The site on orotate phosphoribosyltransferase posed a problem of grip. It offered small and polar side chains along a strand, acidic ones in and beside a loop, and a stretch of helix, with no aromatic ring to pack against. An antibody Fv had to engage this surface as a script introduced mutations into the working design, the best one so far. All structures and binding outcomes here were predicted by computation, and none was measured.

Target sequence: MRLESSIATLTKPVEEVFEKLTQASTYKLLMPKEASFHVKDDKHFSFKLAGMPVIPLKLELQKPNTQIVMTADGGSVPFELHANLEAIDGETKIQLVFEGNINPMMQMMVKKPLIQFLEVLITNSGKL

Starting Fv: VH: QVQLQQSGADLVRPGASVKLSCTASGFSITKTAIHWVKQRPEQGLEWIGRINAKKGDTKYAPKFQDKATLTADTSSNTAYLQLSSLTSEDTAVYYCGRISQFDSWGQGTTLTVSS VL: DIVMTQSQKLMSTSVGDRVSITCKASQIVGVELAWYQQKPGQSPKPLIYLVRNRYTGVPDRFTGSGSGTDFTLTINNVQSDDLADYFCLQSINSPHTFGAGTKLELK

Modelled complex:
């Protein structure tokens, strides 16, 4: 299962956006306000939405100024969250991508909430 | 402090050409694109195009492809909008703006095309 | 071209009211939606970018909402200083396109 957020254009250069996104604490700015958010260390964080288990994430791979890969840090369902960056005209285009192996029945239940979650994150990327 | 200072109002005859200027201060036009819009009361705001002064490339709305020419002078930190073969339809206020989201606007230049 | 439709051209209101100004896109624009305020004889003032992010100095009584094709600018506790034209911009596709505007006036 692969889901993409909308693309957002940020008013800052890609180097600045990338540097912020390599810090686990930055992802608090992206979360819906109803979410709990906890930083374990500079590469590990977790969040919780009401009615859902805690979701731990690890900052796994960083391609300078182009991509940050976050991976599930445990749990029963392996997935990745990618932050893809592109510099254009002194601005930064950013898109979030979810990739995970989710069975077809579970996909029906989680697709819409997960798309909505990605849209909240990408909309909040204006805070970066 | 980011500012965009545009050239003063101009009155020109049909068939002529005009070159409008937009001088940036507080930032370099080599770091961000400069965008241009046209405003008329009945037509609202229309995006003309943008220039990337560092790369020297431009992009235009199709409606303005044969009307407008965007240039820049990096030494004076100034972007230009040239309008050719002027008609009464070119009577408008023209704005420059910083970046695609227009986080800063120039004060506008009123162009009047009249015989 | 993406058409941005603001269905109300004129809205009459009173100080203290809550007003909602709508903007509908002819195609999905995702989150590349901004709002501007313009008073007579002035350049547009940026209010909101990426649907709901306020620019510095914009009062928190201005809020943006919406997704996909349907977007709303809400002004809570309208002040006399808020009497202006309001318009949206999509910047997802070239050419970038503006709504025709909604004028807010005092009753």
């Amino acid at each position: 299962m692969r889901l993409e957020s909308s693309i957002a254009t940020l008013t800052k250069p890609v180097e600045e956006v990338f540097e912020k996104l390599t810090q686990a604490s930055t992802y608090k700015l992206l979360m819906p306000k109803e979410a709990s958010f906890h930083v374990k260390d500079d590469k590990h964080f977790s969040f919780k939405l009401a009615g859902m288990p805690v979701i731990p994430l690890k900052l796994e791979l960083q391609k300078p100024n182009t991509q940050i890969v976050m991976t599930a840090d445990g749990g029963s369902v392996p997935f990745e969250l990618h932050a893809n960056l592109e510099a254009i005209d002194g601005e930064t285009k950013i898109q979030l991508v979810f990739e995970g192996n989710i069975n077809p029945m579970m996909q029906m239940m989680v697709k819409k909430p997960l798309i909505q979650f990605l849209e909240v994150l990408i909309t909040n990327s204006g805070k970066l | 402090q980011v500012q965009l200072q545009q050239s003063g109002a101009d009155l020109v005859r049909p068939g002529a050409s005009v070159k409008l200027s937009c001088t940036a201060s507080g930032f370099s036009i080599t770091k961000t694109a400069i965008h241009w819009v046209k405003q008329r009361p009945e037509q609202g705001l229309e995006w003309i195009g943008r220039i990337n002064a560092k790369k020297g490339d431009t992009k235009y709305a199709p409606k303005f492809q044969d009307k407008a020419t965007l240039t820049a002078d990096t030494s004076s930190n100034t972007a230009y909008l040239q309008l050719s073969s002027l008609t009464s339809e070119d009577t408008a206020v023209y704005y420059c703006g910083r970046i695609s989201q227009f986080d800063s606007w120039g004060q506008g230049t009123t162009l009047t095309v009249s015989s | 071209d993406i058409v941005m439709t603001q269905s109300q051209k004129l809205m009459s209101t009173s100080v203290g009211d809550r007003v909602s100004i709508t903007c509908k896109a002819s195609q999905i624009v995702g989150v590349e939606l901004a709002w501007y305020q313009q008073k007579p004889g002035q350049s547009p003032k940026p209010l909101i970018y990426l649907v709901r992010n306020r620019y510095t100095g914009v009062p928190d009584r201005f809020t943006g909402s919406g997704s996909g094709t349907d977007f709303t600018l809400t002004i809570n506790n309208v002040q006399s200083d808020d009497l202006a034209d309001y318009f949206c911009l999509q910047s997802i596709n070239s050419p970038h396109t503006f709504g025709a505007g909604t004028k807010l006036e005092l009753k």

Numbering runs sequentially along each chain rather than by an antibody scheme, and the binder's residues are marked VH or VL.

The first variant changed VH Asn52 to Phe and VL Glu32 to Gln. The CDR-H2 asparagine had hydrogen-bonded to target Asp89, while the CDR-L1 glutamate lay against target Ala8 and bonded to the backbone and side chain of Thr9. Predicted affinity fell sharply, and no reliable binding geometry emerged. A bulky ring beside a carboxylate, or a weaker acceptor facing the strand, could have been responsible.

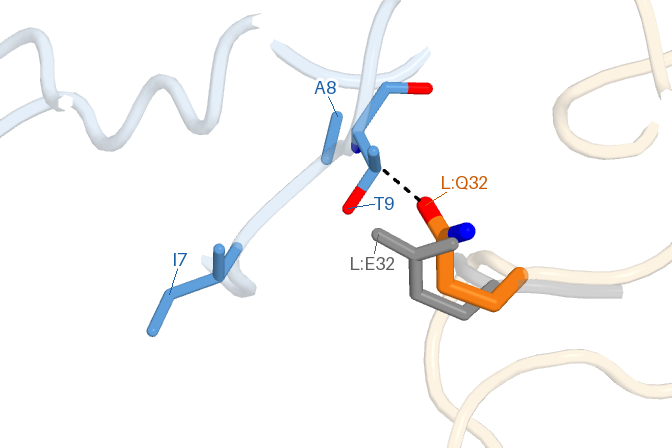
VL Glu32 to Gln near target Ile7, Ala8 and Thr9, with the old side chain gray, the new one orange and target residues blue. Here and below, any dashes link polar atoms that lie close in one sampled model; some don't hold up in repeat predictions, and the text doesn't count them.

VH Ile99 to Met altered a CDR-H3 residue that rested against target Thr11 and Glu91. Predicted affinity rose, and the mutation entered the working design. Methionine touched the same residues, so the contacts alone did not explain the gain, though removing a branch near the backbone may have eased the loop's fit.

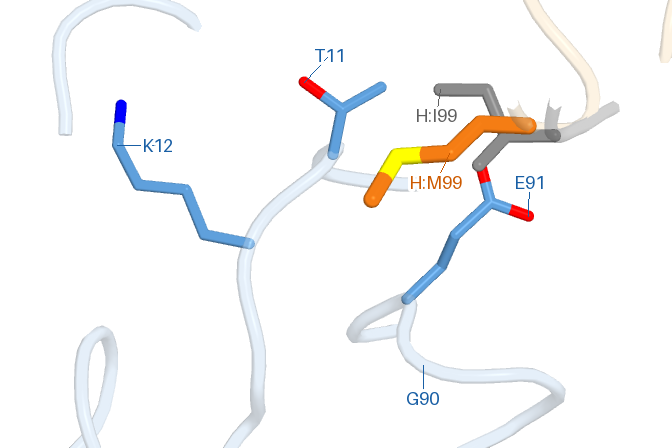
VH Ile99 to Met beside target Thr11 and Glu91.

Also in CDR-H3, VH Ser100 to Asn was paired with VH Asp103 to Ser. The original serine had hydrogen-bonded to target Glu91 through both backbone and hydroxyl, and the aspartate had grazed target Thr11. The result was a large fall in predicted affinity. VH Asn100 only brushed target Thr9 and Glu91, and VH Ser103 made no lasting contact. Losing the hold on the carboxylate was the likelier cause, although the mutations were not separated.

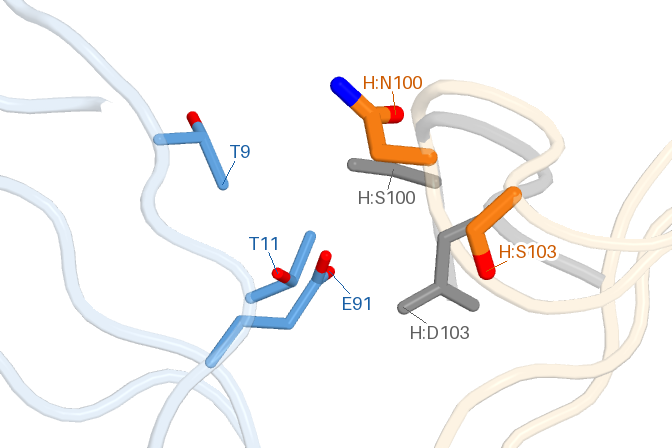
VH Ser100 to Asn and VH Asp103 to Ser, with target Thr9, Thr11 and Glu91.

VH Asn52 to Ser shortened a side chain that hydrogen-bonded to target Asp89. Predicted affinity held about level, and the working design kept asparagine. Serine scarcely reached the aspartate, suggesting that this hydrogen bond contributed little.

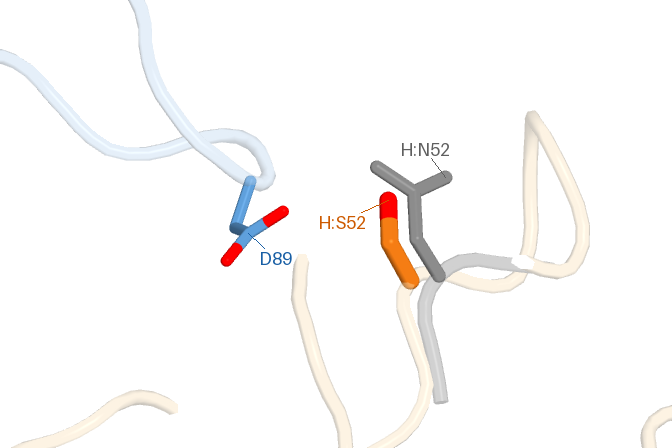
VH Asn52 to Ser next to target Asp89.

The next variant combined VH Gln101 to His with VL Arg52 to Ala. The CDR-H3 glutamine had bonded to the backbone of target Thr9, and the CDR-L2 arginine had leaned on target Thr123. Predicted affinity went up, and both mutations were carried forward. Histidine preserved the backbone bond and added packing against target Thr11, while alanine hardly met the helix. The ring's extra contact offered a plausible explanation, but removing a long, charged side chain may also have helped.

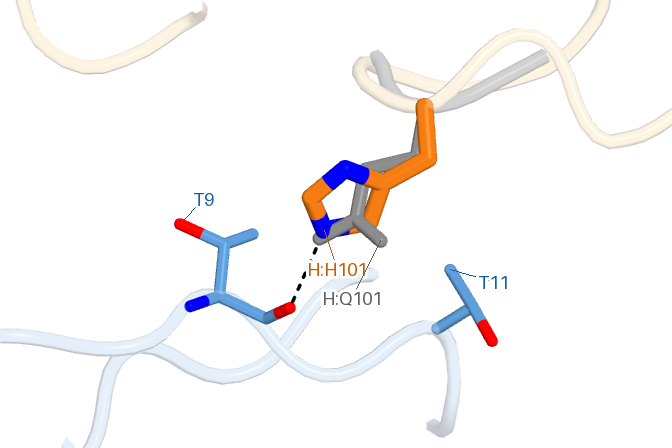
VH Gln101 to His with target Thr9 and Thr11.

VH Thr32 to Lys came with VH Arg50 to Asn. Both original residues faced target Asp89, the CDR-H1 threonine touching it lightly and the CDR-H2 arginine forming a salt bridge. Predicted affinity fell. Lysine found a hydrogen bond to the backbone of target Thr11, but asparagine made no steady contact, and VH Ala33 lost its backbone bond and packing with target Asp89. The new bond apparently could not repay the loosened hold on the acidic loop.

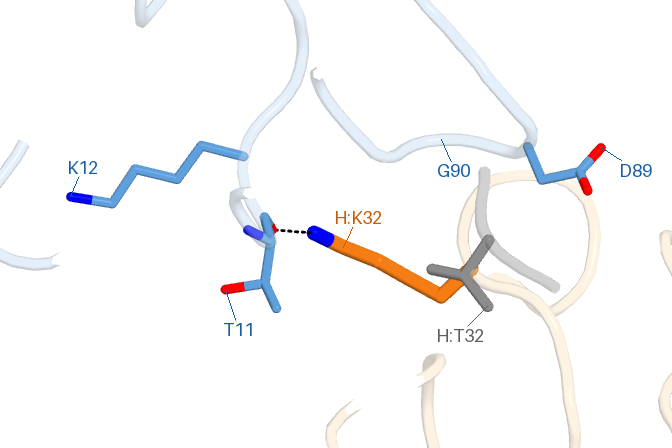
VH Thr32 to Lys among target Thr11, Lys12, Asp89 and Gly90.

Another variant changed VH Asp103 to Tyr and VL Val31 to Ala. The aspartate had only skimmed target Thr11, whereas the CDR-L1 valine sat against target Ser6, Ala8 and Ile122. Predicted affinity dropped steeply. Tyrosine found no stable partner, alanine made only faint contacts, and VH His101 no longer packed against target Thr11. Either the lost nonpolar bulk or a disturbed CDR-H3 could have accounted for this.

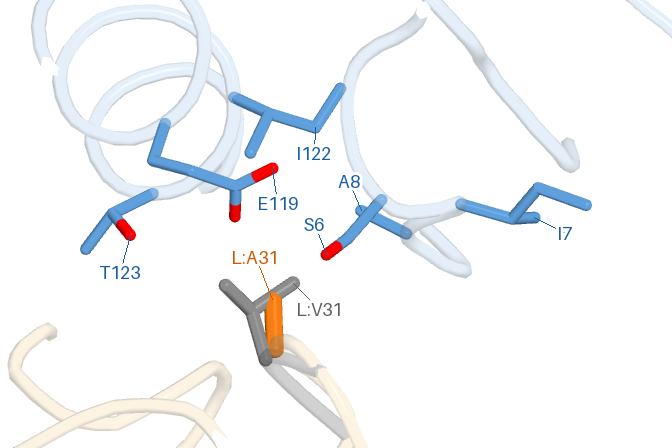
VL Val31 to Ala near target Ser6, Ile7, Ala8 and Ile122.

VL Leu50 to Met replaced a CDR-L2 side chain that packed against target Ala8. This single mutation lowered predicted affinity greatly. Methionine still met target Ala8 and also reached Leu10, Thr123 and Gly126, so the contacts gave no clear reason for the loss. Leucine's particular shape may have suited the space between strand and helix better than a longer, more flexible chain.

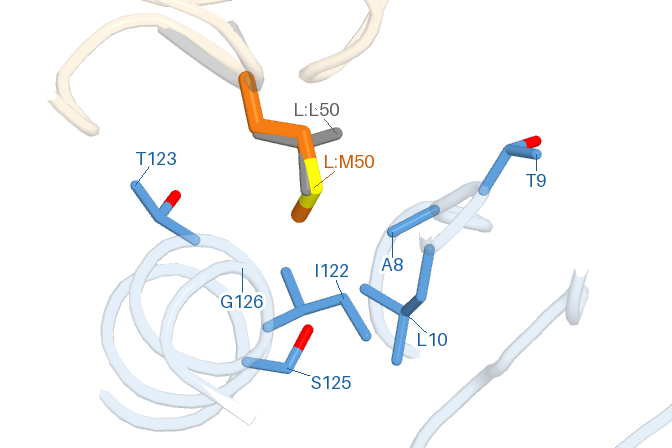
VL Leu50 to Met with target Ala8, Leu10, Thr123 and Gly126.

VH Met99 to Gly was tried alongside the reversion of VH His101 to Gln. Methionine had contacted target Thr11 and Glu91, and histidine had engaged target Thr11 and the Thr9 backbone. Predicted affinity was essentially unchanged, and neither mutation was kept. Both new residues made only glancing contacts, which left the level outcome unexplained. Opposing effects might have cancelled.

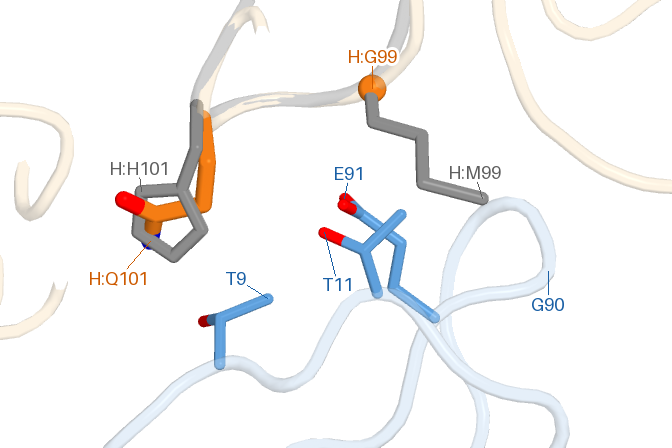
VH Met99 to Gly and VH His101 to Gln beside target Thr9, Thr11 and Glu91.

In CDR-L2, VL Leu50 to Ser was joined by VL Asn53 to Tyr. Leucine had covered target Ala8, while asparagine bonded to the backbone of target Thr123 and lay against Gly126. Predicted affinity plunged, and the Fv could not be placed with confidence. Exchanging a nonpolar side chain for a small polar one, and a compact amide for a large ring, probably spoiled the loop's fit.

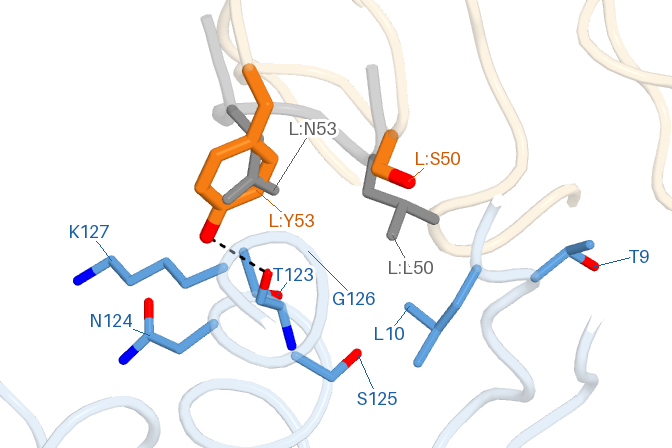
VL Leu50 to Ser and VL Asn53 to Tyr near target Thr123, Gly126 and Lys127.

VH Thr32 to Tyr and VH Asp103 to Asn changed residues that lightly touched target Asp89 and Thr11, respectively. There was no appreciable shift in predicted affinity, and the working design stood. Tyrosine settled against target Gly90, and asparagine remained at the fringe of Thr11. Neither the added packing nor the lost charge seemed decisive, unless one offset the other.

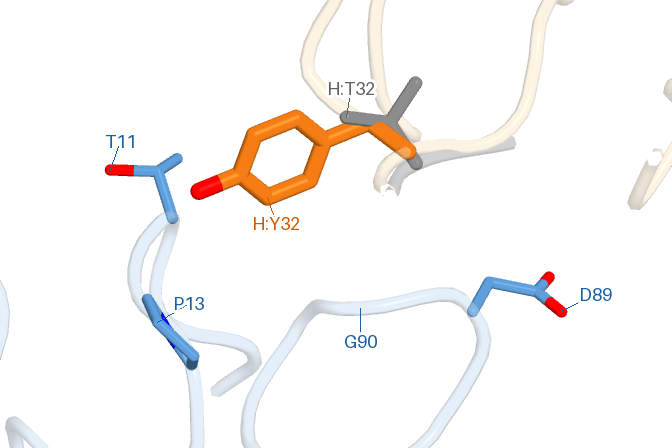
VH Thr32 to Tyr with target Thr11, Pro13, Asp89 and Gly90.

VL Leu50 to Val and VL Asn53 to Lys revisited the packing on target Ala8 and the bond to the Thr123 backbone. Predicted affinity declined. Valine met target Thr123 instead of Ala8, and lysine lay along target Gly126 and Lys127 without the backbone bond. VL Tyr49 also traded its packing on target Gly126 for packing and a hydrogen bond at Thr11. The light chain appeared to have settled into a less favorable arrangement.

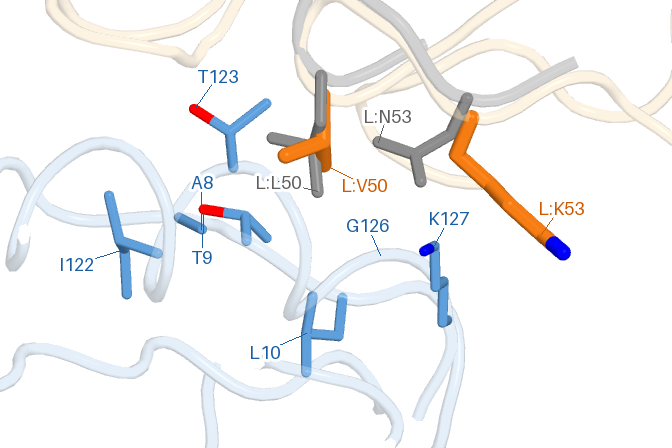
VL Leu50 to Val and VL Asn53 to Lys with target Ala8, Thr123, Gly126 and Lys127.

VH Ser100 to Glu and VL Asn53 to Arg replaced the hydrogen-bond partners of target Glu91 and the Thr123 backbone, respectively. A steep fall in predicted affinity followed, with no trustworthy pose from which to read contacts. Repulsion between the new glutamate and target Glu91 was a reasonable suspicion, as was a poor fit of arginine against the helix.

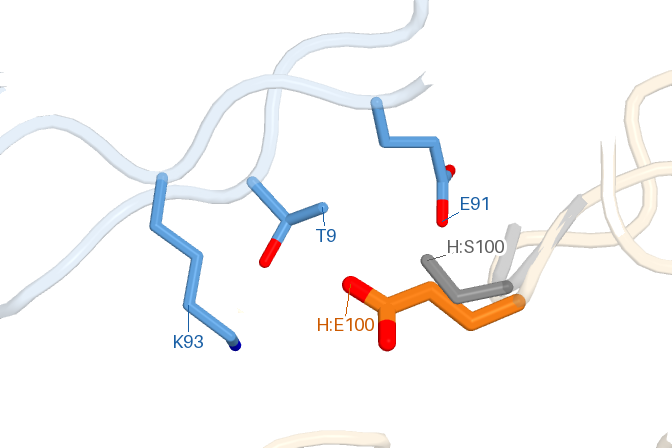
VH Ser100 to Glu, laid onto the earlier design's pose, near target Thr9, Glu91 and Lys93.

VH Met99 to Gly returned, now with VL Tyr49 to Phe. Methionine had rested on target Thr11 and Glu91, and the framework tyrosine had packed against target Gly126 and bonded to its backbone. Predicted affinity rose, and both mutations joined the working design. Glycine barely reached target Glu91, while phenylalanine kept the packing without the hydrogen bond. No new contact explained the gain. Glycine may have relaxed CDR-H3, or phenylalanine may have avoided the cost of stripping water from a hydroxyl.

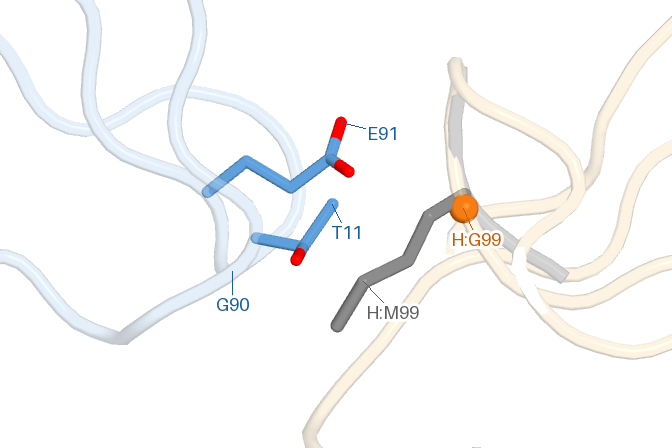
VH Met99 to Gly beside target Thr11, Gly90 and Glu91.

VH Arg50 to Tyr was combined with VH His101 to Ser. Arginine had supplied the salt bridge to target Asp89, and histidine had bonded to the target's Thr9 backbone while packing against Thr11. The pair lowered predicted affinity. Tyrosine touched and hydrogen-bonded to target Asp89, serine bonded to target Thr11, and VH Ala33 lost its packing on the aspartate. These new bonds were probably poor substitutes for the charge pair and the ring's hold on the strand.

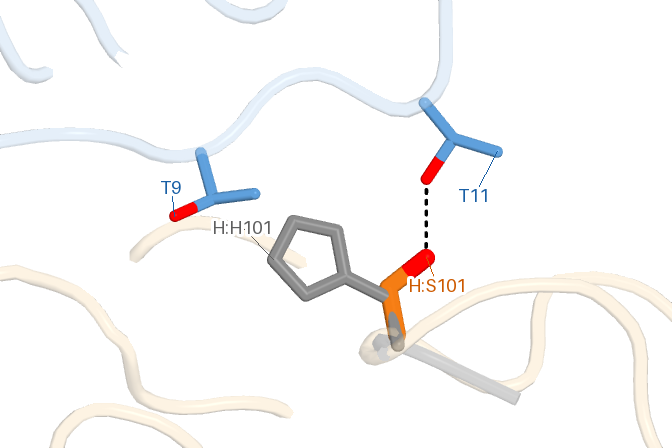
VH His101 to Ser with target Thr9 and Thr11.

VL Phe49 to Lys and VL Leu50 to Thr changed the residues lying against target Gly126 and Ala8, respectively. Predicted affinity fell, and the variant was set aside. Lysine only grazed target Thr11 and Gly126, while threonine left target Ala8 for Thr123 and Gly126. This patch seemed to prefer the nonpolar pair.

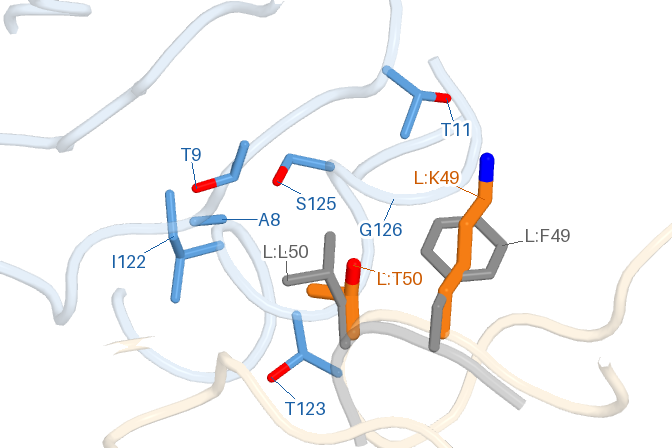
VL Phe49 to Lys and VL Leu50 to Thr near target Ala8, Thr11, Thr123 and Gly126.

The best design overall differed from the start by VH Ile99 to Gly, VH Gln101 to His, VL Tyr49 to Phe and VL Arg52 to Ala. Its predicted affinity was far higher, and its interface was modelled with confidence.

Final Fv: VH: QVQLQQSGADLVRPGASVKLSCTASGFSITKTAIHWVKQRPEQGLEWIGRINAKKGDTKYAPKFQDKATLTADTSSNTAYLQLSSLTSEDTAVYYCGRGSHFDSWGQGTTLTVSS VL: DIVMTQSQKLMSTSVGDRVSITCKASQIVGVELAWYQQKPGQSPKPLIFLVANRYTGVPDRFTGSGSGTDFTLTINNVQSDDLADYFCLQSINSPHTFGAGTKLELK

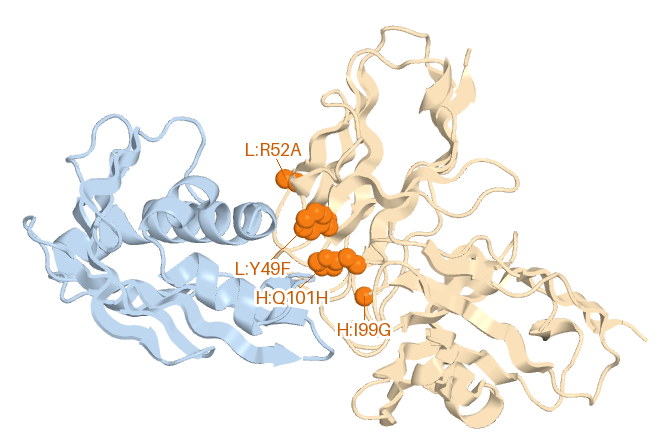
The final complex, with the target pale blue, the binder pale orange and side chains that differ from the start as orange spheres.

The predictions favored a binder that met the target's acids with complementary partners: a positive VH Arg50 for target Asp89, and a small hydrogen-bond donor, VH Ser100, for target Glu91. Along the strand, they favored VH His101 spanning target Thr9 and Thr11, VL Glu32 accepting hydrogen bonds from target Thr9, and nonpolar VL Val31 and VL Leu50 around target Ala8. At the helix, the preferred arrangement placed the ring of VL Phe49 on target Gly126 and the amide of VL Asn53 at the target's Thr123 backbone. Small residues sufficed at VH 99 and VL 52.

The predictions disfavored variants that gave up the salt bridge, enlarged VH Ser100 or VL Asn53, or replaced VL Leu50, even with methionine. Most of these preferences came from paired mutations, with the leucine the clearest case tested alone. Added contact was no guarantee of higher predicted affinity, and shape and chemical match appeared to matter more.